# Designing a minibinder for large ribosomal subunit protein uL24

The target is large ribosomal subunit protein uL24 from Bacteria candidate phyla.

Target sequence: MRIKKGDNVRVMTGKDKGKEGKVARAMPSRGFVVIEGINVFKKHARPKRQGEKGEIIDVVRPLPASNVRILCPACGPTRIAMKMDGKNKSRICRKCGKAL

Starting binder: HIVLEQAERLLNMLQNGASEDDIKSLIYEYYKQLMKSDENDEDSNMFFMLIYRLIMILDDAAKNGGYTEETVQRLIRAIEEFKREFEERHQ

Here is the predicted structure of the unmutated complex.
Amino acid sequence: MRIKKGDNVRVMTGKDKGKEGKVARAMPSRGFVVIEGINVFKKHARPKRQGEKGEIIDVVRPLPASNVRILCPACGPTRIAMKMDGKNKSRICRKCGKAL
Amino acid sequence: HIVLEQAERLLNMLQNGASEDDIKSLIYEYYKQLMKSDENDEDSNMFFMLIYRLIMILDDAAKNGGYTEETVQRLIRAIEEFKREFEERHQ
Repeated sequence: MRIKKGDNVRVMTGKDKGKEGKVARAMPSRGFVVIEGINVFKKHARPKRQGEKGEIIDVVRPLPASNVRILCPACGPTRIAMKMDGKNKSRICRKCGKAL
Repeated sequence: HIVLEQAERLLNMLQNGASEDDIKSLIYEYYKQLMKSDENDEDSNMFFMLIYRLIMILDDAAKNGGYTEETVQRLIRAIEEFKREFEERHQ
């Protein structure tokens, strides 16, 4: 998985298709990503003390990384290619070659 | 290992008969900490997936007859599976 925390992505399949957001958590070993504001449901947390209002908690459901694509500033949704620069690897847009 | 200690705290509470409200409160507190954290290492990811799974078990219980002994056993089993997986990765 080449998607990282902080990447802007678009959801390509499912009920959230077309939505865009920033990756809050990337889980390479599990193949999942968490995107703030996408695939969210709300839970009411019980107040800790009598007289206090309860808290609404946004629970973000993880999405398979295969369901999203990184957004290239020039090309929109794209696939990631790896560029070798000596010992360093960098991510580039497969369509235009610009750094991601 | 901080995430192992946190998982063990939940397990101990469940095994000692902590109330539904107490368990929910701690689970949601851990969830909030995970969402505020800048940590994205494998340990925190494993713990995020545990906490998410526990929340889903609680959600399912709320939709299907409430918090029961079966619910408690499902929560315990999930945490025990996490601990086994976590220990295997750190050997």

All structures and binding outcomes here are computed predictions, and none has been checked by experiment.

## Round 1

What does M56W, in the binder's third helix, do to binding?

Result: Predicted affinity is lower. Tryptophan rests against target Phe41 just as methionine does, so its bulk finds no new partner. The binder's loop contacts also rearrange, and its Asp38 loses a salt bridge to target Lys5.

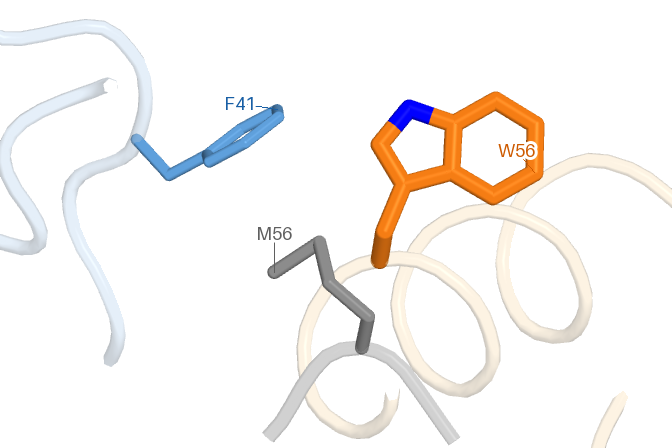
M56W beside target Phe41, with the old side chain gray, the new one orange and target residues blue. The close-ups each come from a single predicted structure, whose polar contacts are dashed; only those that persist from model to model count as bonds in the text.

## Round 2

How does the binder fare with Y28M+D38N+S44N?

Result: It is predicted to bind worse. Met28 keeps tyrosine's contact with target Ile57 and adds Lys43. However, neutral Asn38 gives up the salt bridge to target Lys5, and Asn44 loses serine's hydrogen bond to target Arg25. These polar losses may outweigh the added packing.

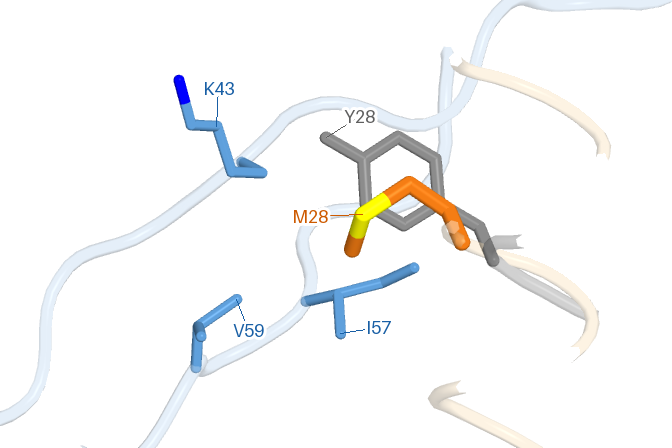
Y28M with target Lys43, Ile57 and Val59.

## Round 3

What follows from M49K, in the third helix?

Result: The design is far less likely to bind, by the model, and has no reliable placement on the target. Binder Met49 lies against target Met27 and Arg30. Lysine probably suits neither, bringing a charge to a nonpolar contact beside a positive arginine.

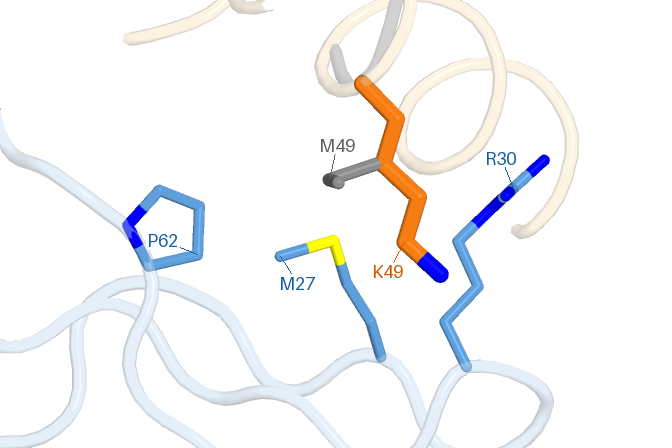
M49K laid onto the earlier design's position, with target Met27, Arg30 and Pro62.

## Round 4

What happens when the third helix takes F48Y+Y52M?

Result: Predicted affinity is far higher, and this becomes the running best. Tyr48 retains phenylalanine's contacts with target Arg25, Met27 and Val34, adds Pro62, and hydrogen-bonds to the Val60 backbone. Met52 covers target Val59, Arg61 and Pro62, as tyrosine did. The new hydrogen bond is a plausible cause, though the mutations arrive together.

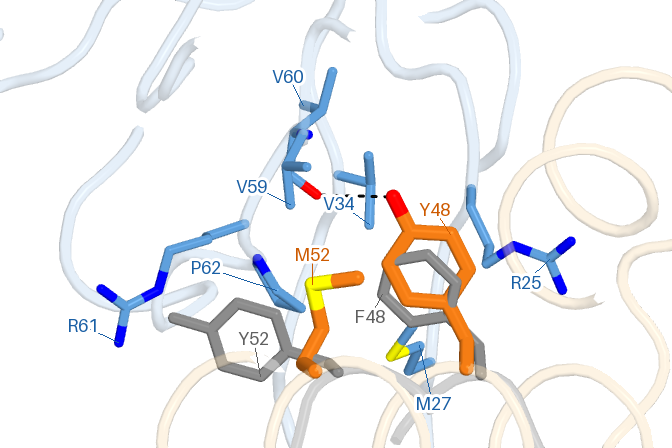
F48Y+Y52M with target Arg25, Met27, Val34 and Val59 through Pro62.

## Round 5

How does Y28W+Y48F compare with the new running best?

Result: The variant is predicted to bind far worse. Phe48 keeps the ring contacts but has no hydroxyl for the target's Val60 backbone. Trp28 trades target Lys43 for Pro47, and binder Lys32 loses its salt bridge to target Glu55. Either mutation could contribute.

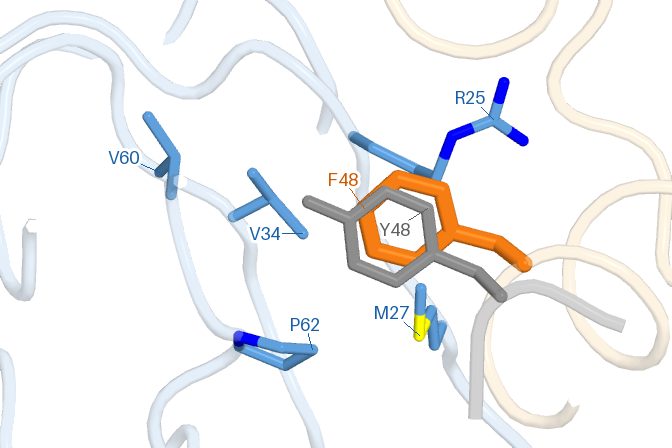
Y48F with target Arg25, Met27, Val34, Val60 and Pro62.

## Round 6

What is the effect of M46A, in the third helix?

Result: The binder is predicted to bind better, so Ala46 joins the running best. Met46 has no stable target contact, and alanine only grazes target Arg30. The contacts do not explain the gain, although alanine generally favors helices.

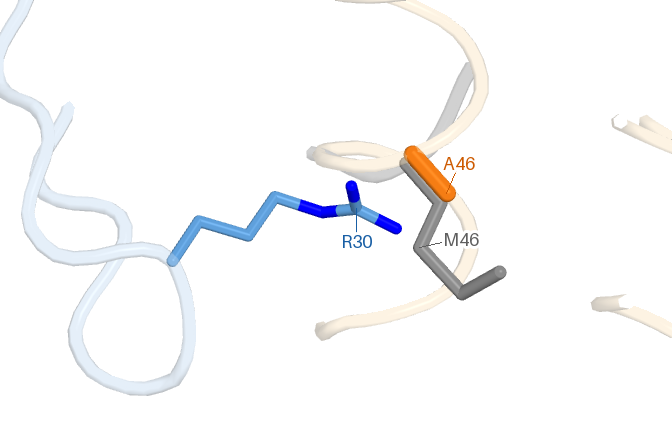
M46A near target Arg30.

## Round 7

Where does E20W+L34D+N45Q leave the design?

Result: Predicted affinity falls. Asp34 replaces a backbone hydrogen bond to target Arg25 with a salt bridge. The longer Gln45 bonds to target Ser29, abandoning asparagine's hydrogen bonds to Arg25 and the Ala26 backbone, which may be the costly exchange. Binder position 20 has no lasting contact either way.

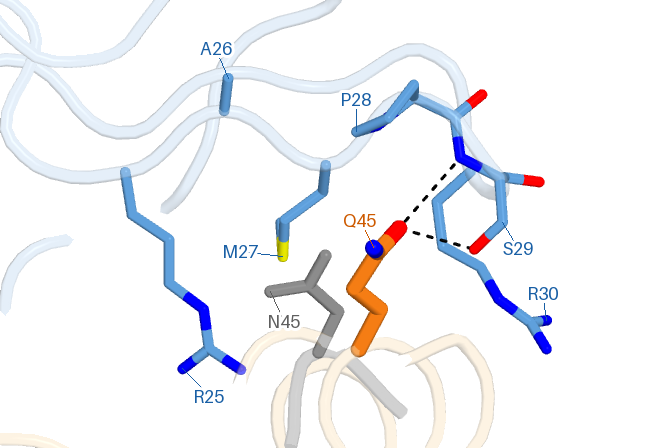
N45Q along the target stretch from Arg25 to Arg30.

## Round 8

What does Y28F+Y48F do to the running best?

Result: By the model, binding is far less likely. Both binder rings lose their hydroxyls. Phe28 stays on target Ile57 while swapping Lys43 for Ala45, and Phe48 cannot bond to the target's Val60 backbone. Binder Ser44 and Asn45 also lose hydrogen bonds, suggesting a less secure fit nearby.

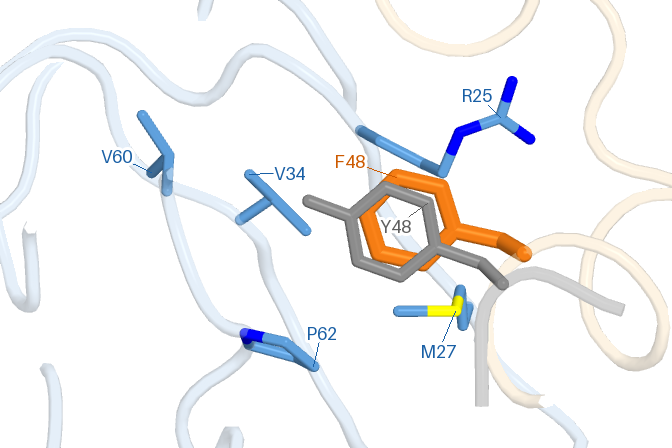
Y48F among target Arg25, Met27, Val34, Val60 and Pro62.

## Round 9

How does K32L, in the second helix, affect binding?

Result: Predicted affinity is about the same, and the running best keeps Lys32. Leucine exchanges the salt bridge to target Glu55 for nonpolar contact with Ile57. Either the two interactions are worth about as much, or neither matters greatly.

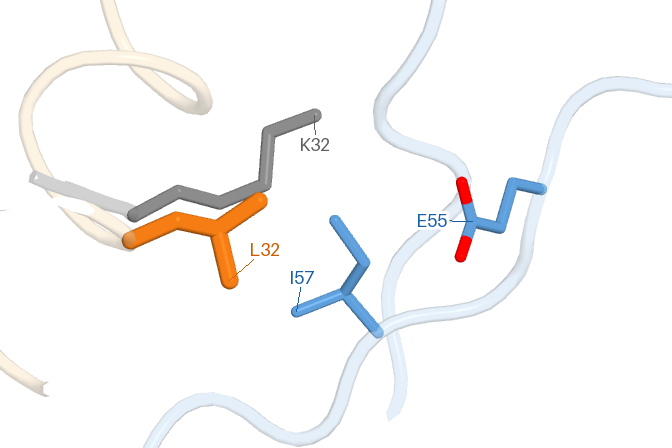
K32L with target Glu55 and Ile57.

## Round 10

What comes of K32H+M49L?

Result: This design is predicted to bind far worse. His32 drops the salt bridge to target Glu55 and merely brushes Ile57, which binder Tyr31 stops touching. Leu49 keeps methionine's contacts with target Met27 and Pro62 and adds Arg30. Round 9 suggests the bridge is expendable, so leucine's branched shape or histidine's poor packing may be responsible.

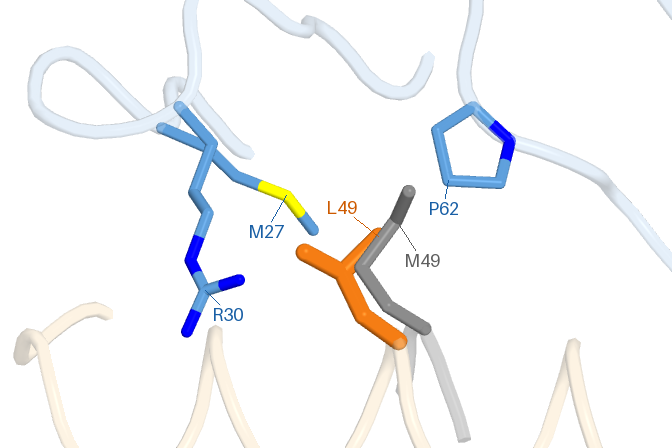
M49L with target Met27, Arg30 and Pro62.

## Round 11

How does the binder respond to N40T+N45D?

Result: The model makes it less likely to bind. Both asparagines hydrogen-bond to the target's Ala26 backbone, and neither replacement does. Thr40 leans on target Arg25 and Asp45 forms a salt bridge with it, while binder Glu42 loses its bonds to target Ser29 and Arg30. The new charge pair apparently cannot make up for that network.

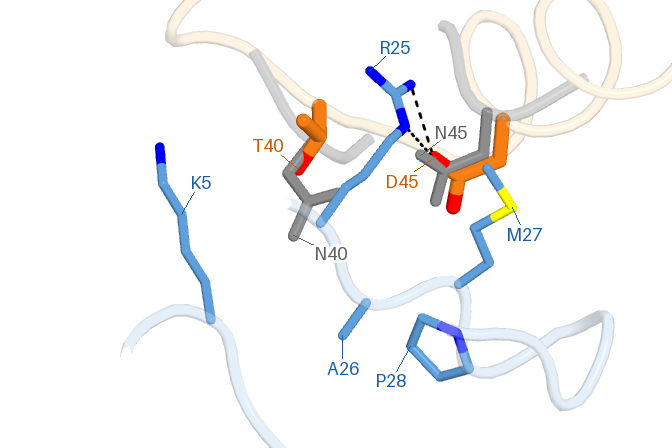
N40T+N45D with target Lys5 and Arg25 through Pro28.

## Round 12

What does the model make of L34F+A46V+Y48K?

Result: Binding is predicted to be far worse, with no trustworthy arrangement of the complex. Lys48 replaces a well-packed ring with a positive charge near target Arg25, a likely cause. Phe34, also near that arginine, and Val46, near target Arg30, add bulk and cannot be ruled out.

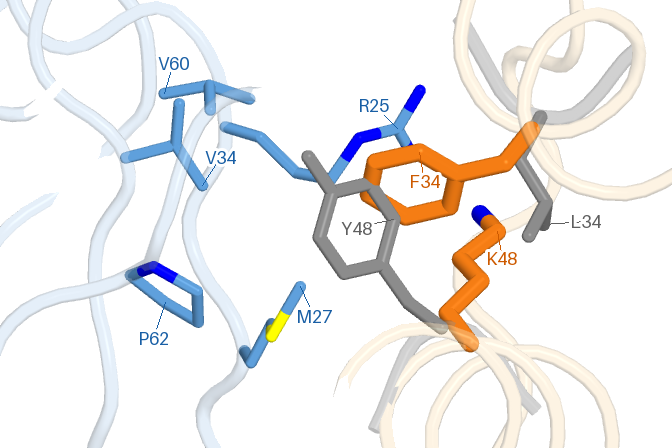
L34F+Y48K with target Arg25, Met27, Val34, Val60 and Pro62.

## Round 13

What is the outcome of R77E, in the fourth helix?

Result: Predicted binding is essentially unchanged, and Arg77 stays. Neither side chain makes a persistent target contact, which probably explains why reversing the charge matters so little.

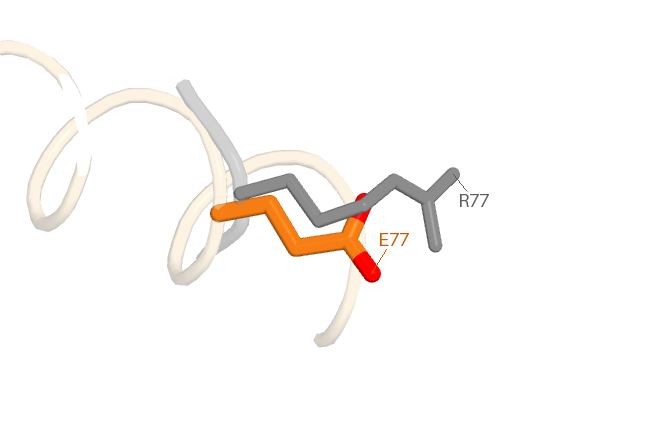
R77E, with no target residue close enough to draw.

## Round 14

How does E20D+D38E+Y48F fare?

Result: Predicted affinity is far lower. Asp20, like glutamate, has no stable target partner, and Glu38 preserves the salt bridge to target Lys5. Phe48 again lacks the bond to the target's Val60 backbone, making the hydroxyl the leading suspect, though binder Lys24 also loses its bond to the target's His44 backbone.

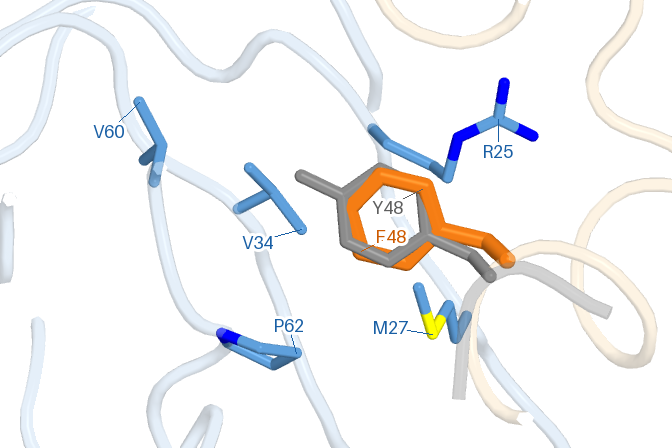
Y48F beside target Arg25, Met27, Val34, Val60 and Pro62.

## Round 15

What happens with Y28F+N40T+Y48F?

Result: The binder is predicted to bind worse. Phe28 touches target Lys43, Ala45 and Ile57, and Thr40 touches Arg25, but the mutated positions no longer hydrogen-bond to the target backbone at Ala26 and Val60. The drop is smaller than in round 8, perhaps because binder Lys24 and Met35 gain packing.

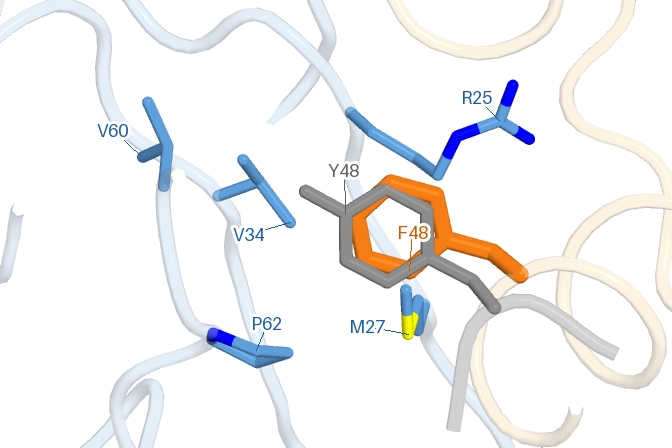
Y48F surrounded by target Arg25, Met27, Val34, Val60 and Pro62.

## Round 16

What does Y48G+E85L do to binding?

Result: It becomes far less likely, by the model, which cannot place the binder with confidence. Glycine removes all of Tyr48's side-chain contacts and may loosen the helix. Binder Glu85 only skims target Arg30 in the running best, so position 48 is the likelier cause.

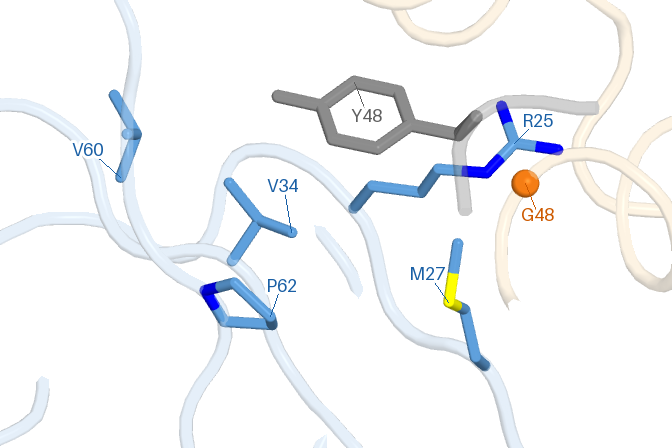
Y48G with target Arg25, Met27, Val34, Val60 and Pro62.

## Round 17

What follows from M52K, in the third helix?

Result: Predicted affinity drops sharply. Lysine reaches the same target residues as methionine, Val59, Arg61 and Pro62, but probably pays for bringing a positive charge to this largely nonpolar patch beside an arginine. Binder Asp59 also loses its salt bridge to target Lys43.

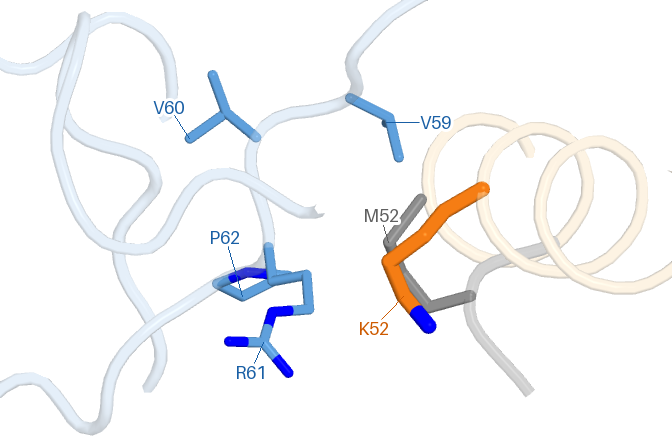
M52K with target Val59, Val60, Arg61 and Pro62.

## Round 18

How does S25K+S44E+A46L compare with the running best?

Result: It is predicted to bind far worse. Glu44 turns a hydrogen bond to target Arg25 into a salt bridge, but binder Glu39 loses its backbone bond to that arginine. Leu46 still only grazes target Arg30, whose salt bridge to binder Glu42 disappears. Lys25 loses serine's faint contact with target Arg46. Larger side chains may be crowding the polar network.

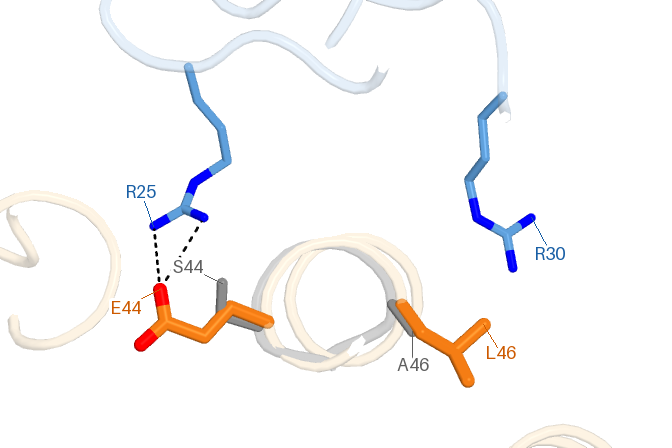
S44E+A46L with target Arg25 and Arg30.

## Round 19

What is the effect of V3D+S25R+M56E?

Result: Predicted affinity is higher, and all three mutations enter the running best. The binder's new Arg25 lies against target Arg46, despite the like charges of Arg46 and Arg49, and binder Asp21 gains contact with target Pro47. Glu56, like methionine, only brushes target Arg61, and position 3 has no stable contact. Added packing or extra acidic residues facing a basic target may help, but no mutation can be singled out.

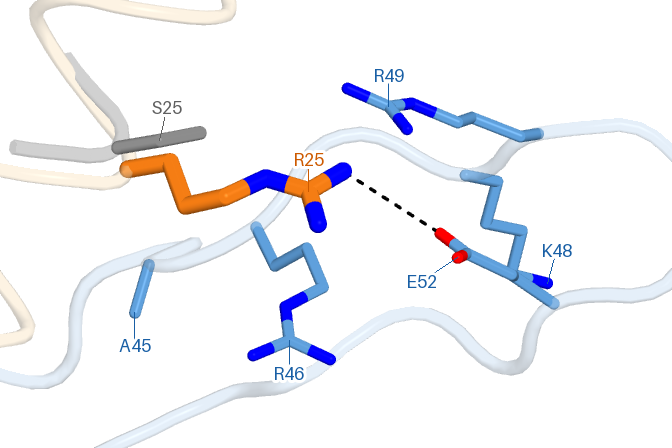
S25R with target Ala45, Arg46, Lys48, Arg49 and Glu52.

## The final design

The best design overall carries V3D+S25R+M46A+F48Y+Y52M+M56E. It is predicted to bind far better than the start, with a confidently modelled interface.

Final binder: HIDLEQAERLLNMLQNGASEDDIKRLIYEYYKQLMKSDENDEDSNAFYMLIMRLIEILDDAAKNGGYTEETVQRLIRAIEEFKREFEERHQ

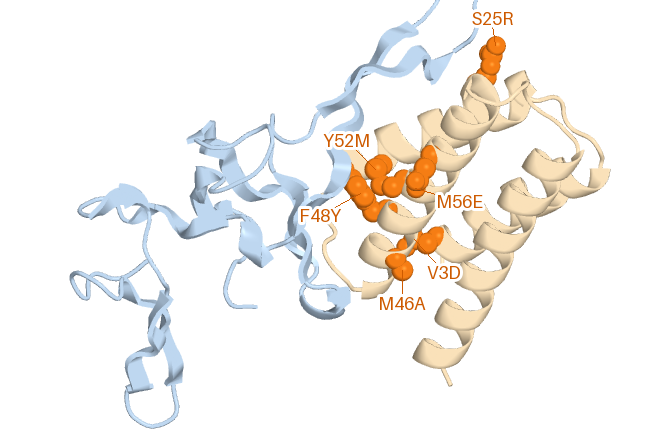
The final complex, with the target pale blue, the binder pale orange and side chains that differ from the start as orange spheres.

## What this target wants from a binder

The predictions favor tyrosine at binder position 48, with its ring against target Arg25, Met27, Val34 and Pro62 and its hydroxyl bonded to the Val60 backbone. Every variant that replaces it loses predicted affinity, though always alongside other mutations. Nearby, they favor uncharged, flexible methionines at binder positions 49 and 52, and a small alanine at 46.

Around target Arg25 and Ala26, the model prefers the short, neutral hydrogen-bonding side chains of binder Asn40, Ser44 and Asn45. Binder Tyr28 and Tyr31 cover target Ile57, with Tyr31 also bonding to the target backbone, while position 32 accepts lysine or leucine. Binder Glu42 and Asp59 pair with target Arg30 and Lys43, although neither is tested by mutation.

The predictions argue against lysine at binder position 49 or 52, tryptophan at 56, and giving up hydrogen bonds to the target backbone. They also discourage chasing salt bridges to target Arg25, since every variant that adds one is predicted to bind worse.